# Side-chain requirements of a minibinder against a Parabacteroides RelE/ParE family toxin

The surface covered by the binder spanned a lysine-bearing helix, the partly hydrophobic loop after it, and a neighbouring strand with nearby loops. It belonged to a type II toxin-antitoxin system RelE/ParE family toxin from Parabacteroides, and the binder was a helical miniprotein of 92 residues.

Target sequence: MEIRSSKLFKQQVTDLVCYLKVTFGKRIAFRVKSEIEKKVFLLKLFPNMGTVEPLLEEEPLVYRYLVIKHNKILYTVEENYIFIHLLWDCRQDPGHLMELIKDVD

Starting binder sequence: SFAALDAIMEKIADTYTQADNLALAHGEEKHLQQAAKFTDKFVALKKNVQDYKANKLHGAPPKTGKLLSEKELLKKLRKLLRKIQAFVRMLQ

The two are predicted to dock like this:
């Protein structure tokens, strides 16, 4: 199944990898980047494997997530593709997730 | 048919997702690291299954590594499933 990503998600991954490289070094940054890529690979094969996000159950779309460390990859299964909306750090205020999802393009 | 491989792959996907959710809920780095190791094994075995299927359908050689038999794949997949299930039980 085809994968499409928001501009927000692409920027969040870039920012995370850059932050990790500067703060913890190249090895850790590449490991996290590799894990994201592996999760997207599995998602392509098992579109419905992610858990339904309870915080967004009132939304018209069915939001699902996969876990990477303290983060969620938040996505929806569309008719012919999977759309990845954003990367969510679960240590943040949950109310911010509901605000952020409205700004995804 | 690939039914046996597909069935165990689906069960691993479900159990693996449960393991990830439990590791996140616990929040300890050791559990998050173990869940990441399951990701590595699952992706590697999925690629081996893809190579096996391509070889069976089209005679295609493996893209990476060695071509595993169905028996070898099922053995490795069942081992992975048991390890993930044990991890889930430990955290529940």
């Amino acid at each position: 199944m085809e994968i499409r990503s928001s501009k927000l998600f692409k920027q969040q991954v870039t920012d995370l990898v850059c932050y990790l490289k500067v703060t913890f070094g190249k090895r850790i940054a590449f490991r996290v980047k590799s894990e994201i890529e592996k999760k997207v690979f599995l998602l392509k094969l098992f579109p419905n494997m992610g858990t339904v996000e309870p915080l967004l159950e009132e939304e018209p779309l069915v939001y699902r997530y996969l876990v990477i460390k303290h983060n969620k990859i938040l996505y929806t299964v569309e008719e012919n593709y999977i759309f990845i909306h954003l990367l969510w750090d679960c240590r943040q205020d949950p109310g911010h997730l509901m605000e952020l999802i409205k700004d995804v393009d | 048919s690939f039914a046996a491989l597909d069935a165990i792959m689906e069960k691993i996907a479900d159990t693996y997702t449960q393991a990830d959710n439990l590791a996140l809920a616990h929040g300890e780095e050791k559990h998050l690291q173990q869940a990441a190791k399951f990701t590595d094994k699952f992706v590697a075995l999925k690629k081996n299954v893809q190579d096996y299927k391509a070889n069976k359908l089209h005679g295609a050689p493996p893209k990476t590594g060695k071509l595993l038999s169905e028996k070898e794949l099922l053995k490795k997949l069942r081992k992975l499933l048991r390890k993930i299930q044990a991890f889930v039980r430990m955290l529940q």

The binder's first two helices formed the interface. They covered a hydrophobic patch made of target Phe41, Leu42, Phe46 and Met49, and paired acidic side chains with target Lys38, Lys39 and Lys69. Each mutant was built on, and compared with, the best design up to that point, termed the baseline. All structures and binding effects were predicted by computation, and none was measured.

## 1. L32E

Leu32, in binder helix 2, lay against target Lys69 and His70 and was replaced by glutamate. The mutant scored far below the starting design and was discarded. No reliable binding arrangement emerged. Although glutamate can pair with lysine, the starting interface apparently depended on nonpolar contact here.

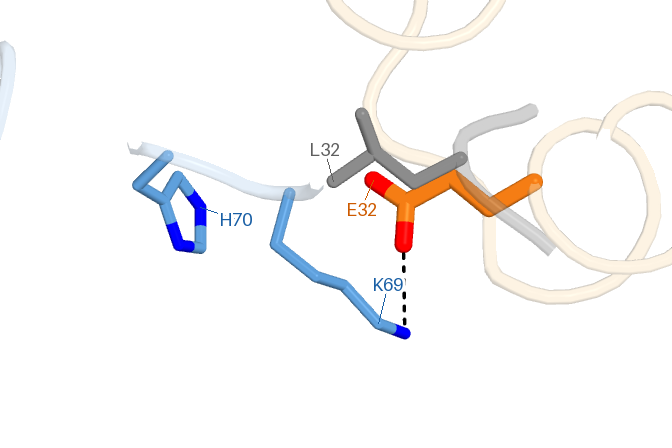
L32E, with the old side chain in gray, the new one in orange, and target Lys69 and His70 in blue. In every panel, a dashed line is a polar contact in that particular model; a bond that most other predictions lack is treated as absent in the text.

## 2. Y16R and K47Y

Binder Tyr16 hydrogen-bonded to target Lys39 and also contacted Leu42 and Met49, while binder Lys47 rested on target Phe41. With arginine and tyrosine in their respective places, predicted binding was greatly reduced, and neither was kept. The complex could not be modelled with confidence. Repulsion between the arginine and target Lys39 was plausible, but either mutation could have been responsible.

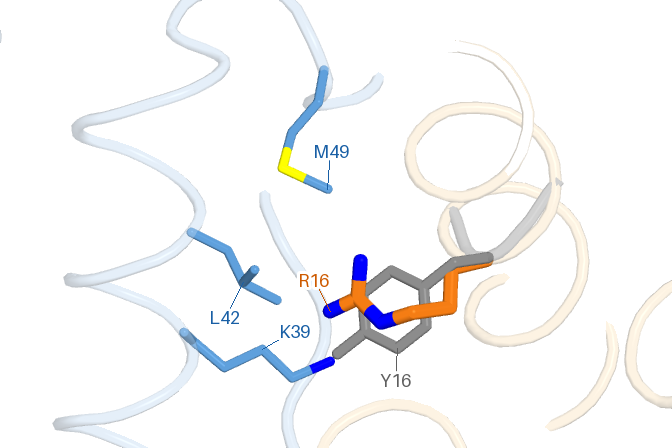
Y16R, overlaid on the baseline pose, with target Lys39, Leu42 and Met49.

## 3. A36N and Q50M

These helix 2 mutations altered Ala36, which grazed target Glu35, and Gln50, which just reached target Phe41 and Leu45. The pair underperformed severely in silico and was dropped. The binder's placement became uncertain, and such marginal original contacts did not explain so large a loss.

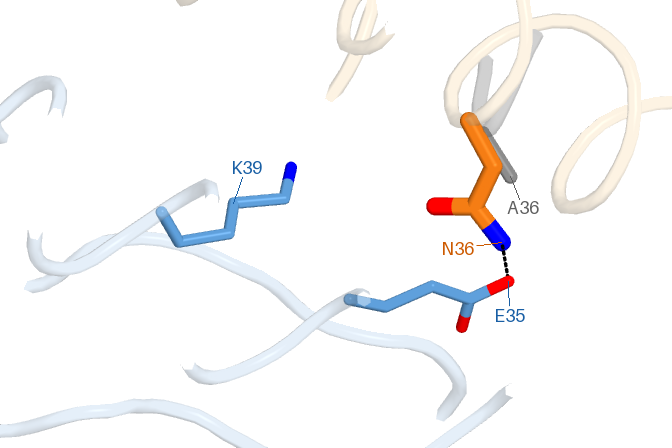
A36N beside target Glu35 and Lys39.

## 4. D20A

Asp20, in binder helix 1, formed a salt bridge with target Lys39 and touched Val67. Shortening it to alanine made the modelled interaction much weaker, so the baseline stood. The mutant had no dependable bound structure, which suggested that this version of the binder needed the charge pair to help position helix 1.

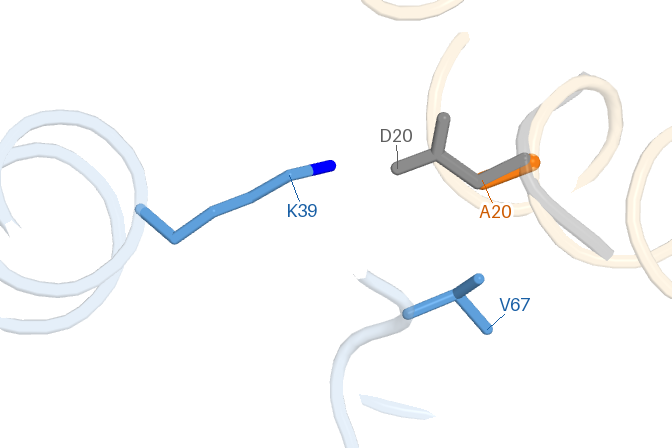
D20A, superimposed on the baseline pose, with target Lys39 and Val67.

## 5. L32F

Binder Leu32, in contact with target Lys69 and His70, was next exchanged for phenylalanine. This mutant outperformed the starting design in silico by a wide margin and became the baseline. Phe32 engaged the same target residues. Its broad, flat ring probably fitted the lysine's hydrocarbon stem and the histidine ring more closely than the branched leucine had.

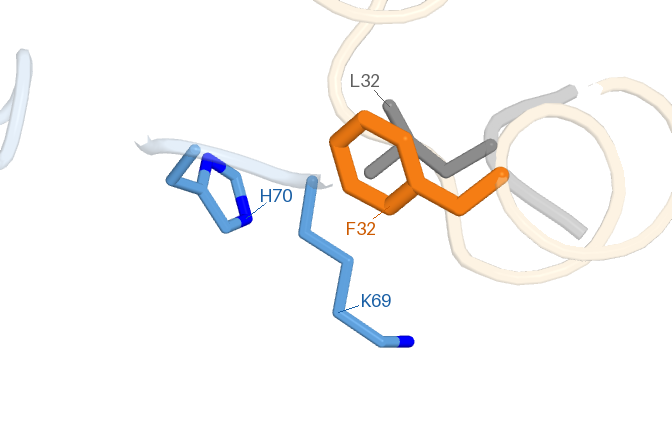
L32F next to target Lys69 and His70.

## 6. T17W and D20E

Binder Thr17, hydrogen-bonded to the backbone of target Met49, became tryptophan, and binder Asp20, the partner of target Lys39 and Val67, became glutamate. The result was expected to be a far weaker binder and was not carried forward. Its contacts could not be assigned reliably. The bulky indole may have crowded the target loop, or the longer acid may have shifted the salt bridge.

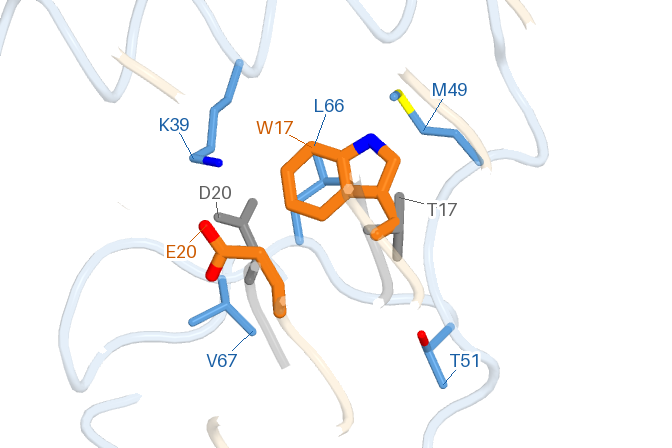
T17W and D20E among target Lys39, Met49, Thr51, Leu66 and Val67.

## 7. D14K and K37R

Neither Asp14 in binder helix 1 nor Lys37 in helix 2 had persistent contact with the target. When they became lysine and arginine, respectively, predicted binding was greatly improved, and both mutations joined L32F in the baseline. The new side chains also lacked lasting target partners, so direct contacts did not explain the gain. A change in overall charge or helix stability was possible, and neither mutation could be credited alone.

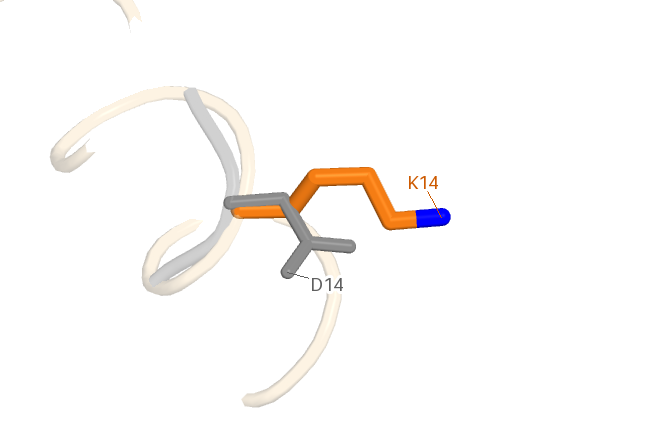
D14K, with no target residue near enough to be shown.

## 8. E29D

Binder Glu29, which formed a salt bridge with target Lys69, was shortened to aspartate. Predicted binding was essentially unchanged, and the baseline kept glutamate. Asp29 no longer made consistent contact with the target, presumably for lack of reach. The salt bridge therefore appeared to contribute little, as is common for charge pairs exposed to water.

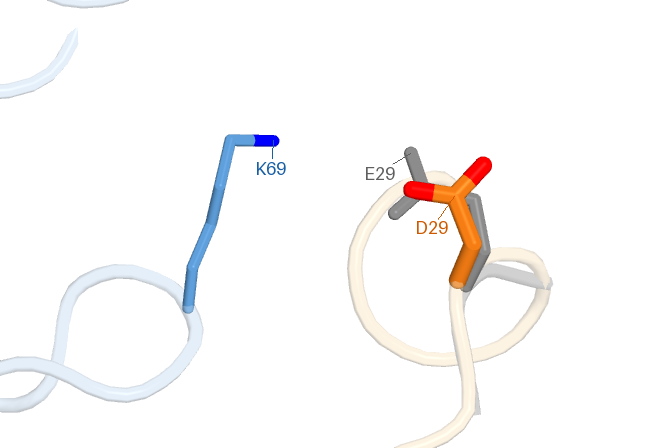
E29D and target Lys69.

## 9. A13T and K47I

Threonine replaced binder Ala13, which sat against target Phe46 and Met49, and isoleucine replaced binder Lys47, which lay along target Phe41. The modelled interaction got much weaker, and the pair was rejected. No trustworthy complex was obtained. Both new residues branch close to the backbone and may have fitted these helical sites poorly, although their separate effects were unknown.

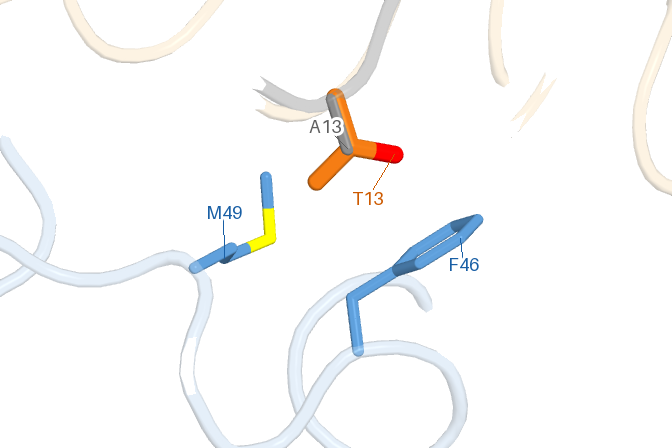
A13T, placed on the baseline pose, with target Phe46 and Met49.

## 10. D40W

Asp40 in binder helix 2 was paired with target Lys38 through a salt bridge. Its tryptophan mutant scored far below the baseline and was set aside. The binding orientation was left in doubt. A large ring probably suited this charged stretch of the target helix poorly, but the cost of bulk could not be separated from that of losing the acid.

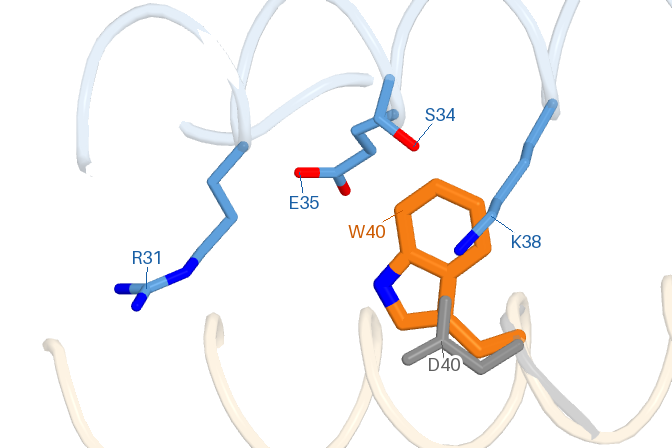
D40W, overlaid on the baseline pose, with target Arg31, Ser34, Glu35 and Lys38.

## 11. Y16T and K46V

Binder Tyr16, which hydrogen-bonded to target Lys39 and covered Leu42 and Met49, became threonine. Binder Lys46, lying against target Phe41 and Leu45, became valine. The mutant scored above the baseline, and both mutations were carried forward.

Thr16 only brushed target Lys39 and Met49, and Val46 retained contact with target Phe41. Binder Thr39 meanwhile left target Lys38 to lie against Lys39 and hydrogen-bond to it. Removing the tyrosine may have let the helices settle differently, while valine offered an uncharged surface to the hydrophobic patch. Either or both could have produced the gain.

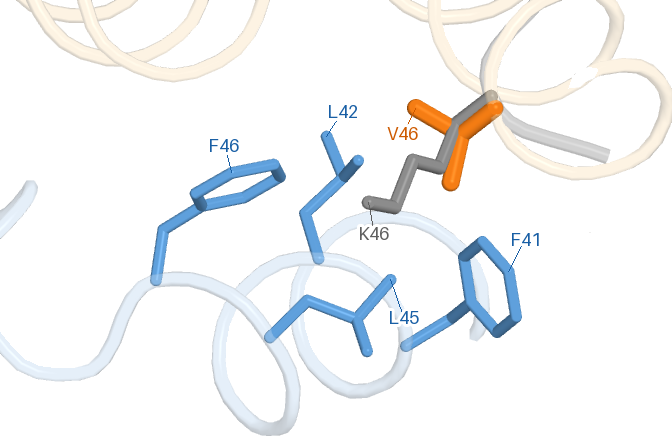
K46V facing target Phe41, Leu42, Leu45 and Phe46.

## 12. T16A and N55H

Alanine replaced binder Thr16, at the fringe of target Lys39 and Met49, and histidine replaced binder Asn55, which had no regular target partner. The mutant scored about level with the baseline, which was retained. Neither new residue held a contact with the target, suggesting that the threonine side chain at position 16 was dispensable.

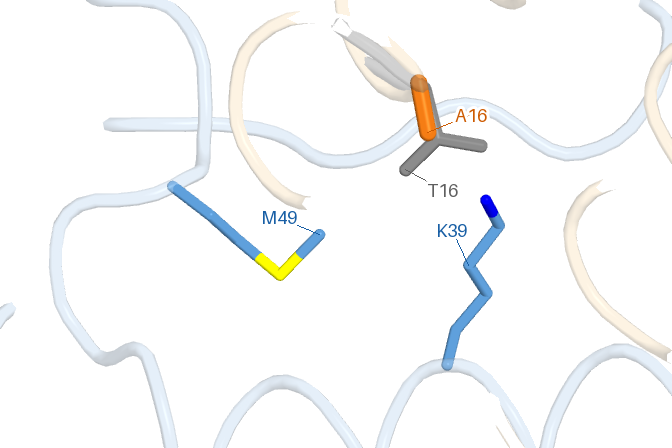
T16A near target Lys39 and Met49.

## 13. A13M and D20A

Binder Ala13, against target Phe46 and Met49, was lengthened to methionine, while binder Asp20, salt-bridged to target Lys39 and touching Val67, became alanine. Predicted binding was about the same, and the pair was not adopted.

Met13 kept the same neighbours and Ala20 still touched target Val67. The salt bridge disappeared, as did the hydrogen bonds from binder Thr17 and Thr39 and the contact of binder Met9 with target Phe46. Because D20A had been very costly in mutant 4, either methionine compensated or the intervening mutations had made the charge pair less important.

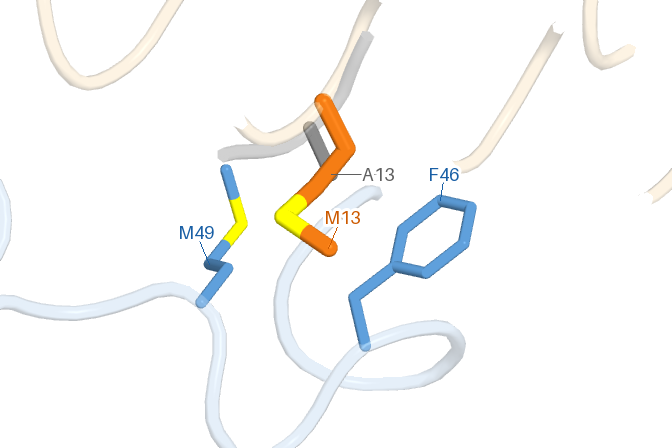
A13M against target Phe46 and Met49.

## 14. F42Y and K47R

Binder Phe42 contacted target Leu42 and Phe46, and binder Lys47 contacted target Phe41. Changing them to tyrosine and arginine left the modelled interaction much as it was, and the baseline stayed. Tyr42 kept target Leu42 but lost Phe46, while Arg47 remained on target Phe41, joined by binder Gln50. Arginine's long stem probably served as lysine's had, and the small gains and losses may have cancelled.

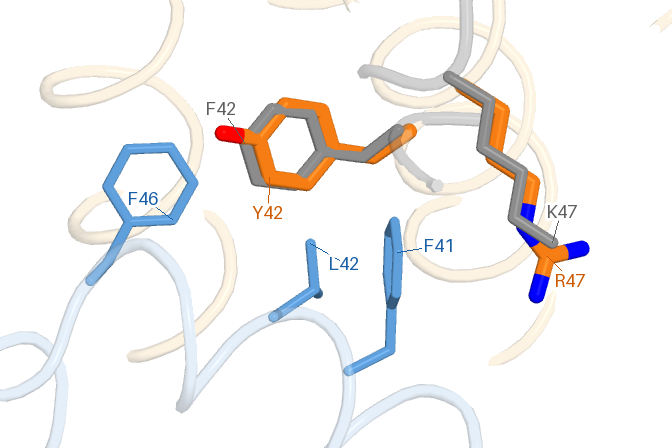
F42Y and K47R with target Phe41, Leu42 and Phe46.

## 15. M9L and A13E

In binder helix 1, Met9, which touched target Phe46, became leucine, and Ala13, which touched target Phe46 and Met49, became glutamate. The mutant performed on a par with the baseline in silico and did not replace it. Leu9 scarcely reached Phe46, whereas Glu13 preserved the alanine's contacts. Glutamate may have laid its methylene groups on the patch while turning its charge toward water.

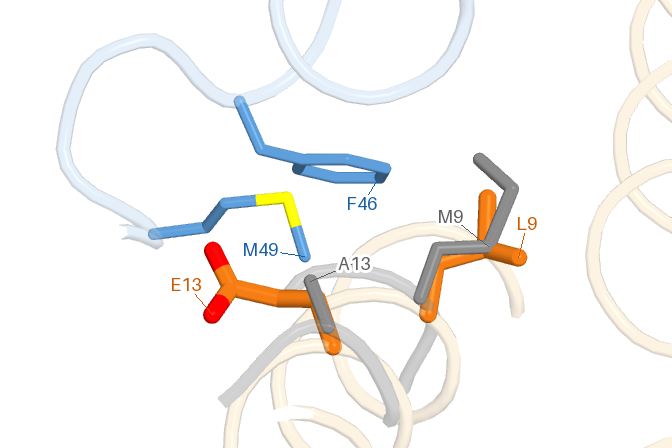
M9L and A13E beside target Phe46 and Met49.

## 16. F32Y

This mutation added a hydroxyl to binder Phe32, the ring resting on target Lys69 and His70. The mutant was expected to bind about as well as the baseline, so phenylalanine remained. Tyr32 stayed on Lys69 but lost His70, implying that an aromatic ring against the lysine was sufficient in this background.

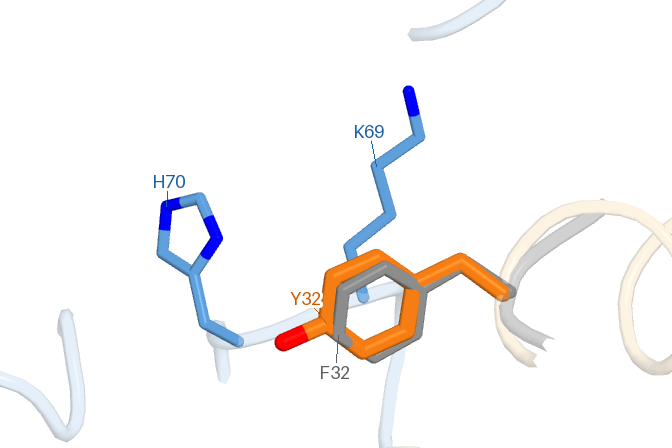
F32Y with target Lys69 and His70.

## 17. A36L and F42I

Binder Ala36, just within reach of target Glu35, became leucine, and binder Phe42, against target Leu42 and Phe46, became isoleucine. No clear change in predicted binding followed, and neither mutation was retained.

Leu36 contacted target Glu35 and Lys69, while Ile42 kept only target Leu42. Binder Thr39 gained contact with target Lys38, and binder Asp40 formed a salt bridge with target Arg31 but also approached the similarly charged Glu35. These favourable and unfavourable changes plausibly offset each other.

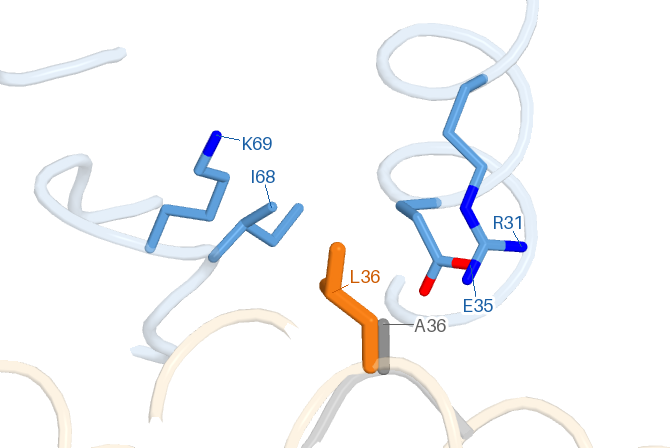
A36L among target Arg31, Glu35, Ile68 and Lys69.

## 18. A13W and T39K

Tryptophan replaced binder Ala13, next to target Phe46 and Met49, and lysine replaced binder Thr39, which touched and hydrogen-bonded to target Lys39. This mutant underperformed the baseline heavily in silico and was discarded.

Trp13 spread across target Leu42, Phe46, Met49 and Leu66, and binder Lys14 and Gln50 reached target Met49 and Phe41, respectively. The new binder Lys39, however, lost the hydrogen bond and put a positive charge beside target Lys39. Repulsion may have outweighed the added contact, although strain from the tryptophan could not be excluded.

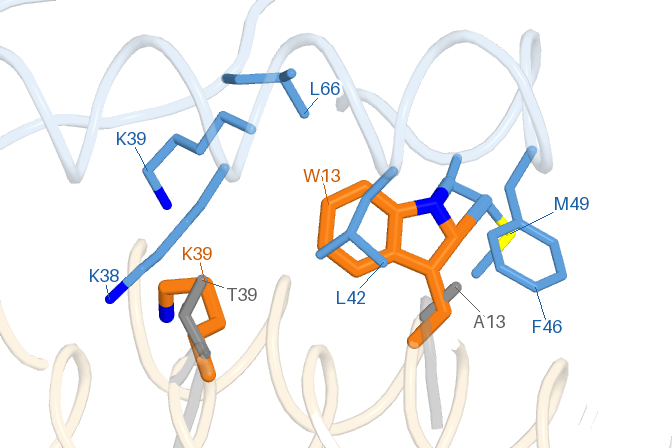
A13W and T39K with target Lys38, Lys39, Leu42, Phe46, Met49 and Leu66.

## 19. T17A and F32E

Binder Thr17, hydrogen-bonded to the backbone of target Met49, became alanine, and binder Phe32, on target Lys69 and His70, became glutamate. Predicted binding was roughly unchanged, and the baseline was kept.

Ala17 lay against target Met49, and Glu32 only skimmed target Lys69. Binder Leu24 lost target Cys90, and binder Glu29 lost its salt bridge. These contacts did not explain the tolerance. The contrast with mutant 1 suggested that either T17A or the accumulated mutations had lessened the dependence on position 32.

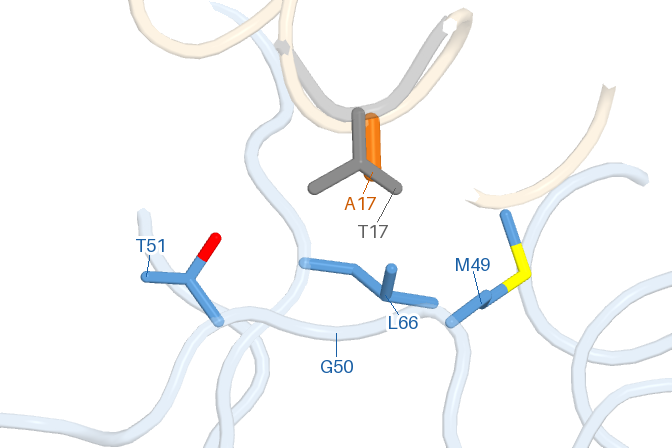
T17A near target Met49, Gly50, Thr51 and Leu66.

## The best design and the preferences of the target

Mutant 11 was the best design overall. It carried D14K, Y16T, L32F, K37R and K46V, had a confidently modelled interface, and was expected to be a much stronger binder than the starting design.

Final binder sequence: SFAALDAIMEKIAKTTTQADNLALAHGEEKHFQQAARFTDKFVALVKNVQDYKANKLHGAPPKTGKLLSEKELLKKLRKLLRKIQAFVRMLQ

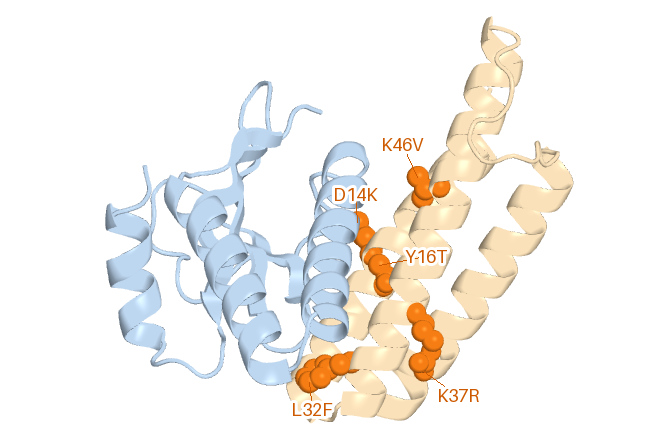
The final complex, with the target in pale blue, the binder in pale orange, and side chains that differ from the start as orange spheres.

The predictions favoured a binder that covered the target's hydrophobic patch of Phe41, Leu42, Phe46 and Met49 with nonpolar surface, supplied by binder Met9, Ala13, Phe42, Val43, Val46 and the stem of Lys47. Binder Leu24 covered target Val67, His70 and Cys90. The clearest single preference was for an aromatic ring at binder position 32, against target Lys69. A small residue at 16 with valine at 46 was favoured as a pair, as was lysine at 14 with arginine at 37 outside the contact surface.

Around the patch, the favoured design matched target Lys39 and Lys38 with binder Asp20 and Asp40, and made hydrogen bonds through binder Thr17, Asn21 and Thr39. The predictions argued against tryptophan at binder position 40. Less certainly, because they were tested only in pairs, they disfavoured positive charges at 16 or 39 near target Lys39, tryptophan at 13 or 17, and replacing the long basic side chain at 47 with tyrosine or isoleucine. Removing the acid at 20 or adding one at 32 was very costly in the starting design but tolerated in later combinations, so the predicted value of a contact depended on the rest of the binder.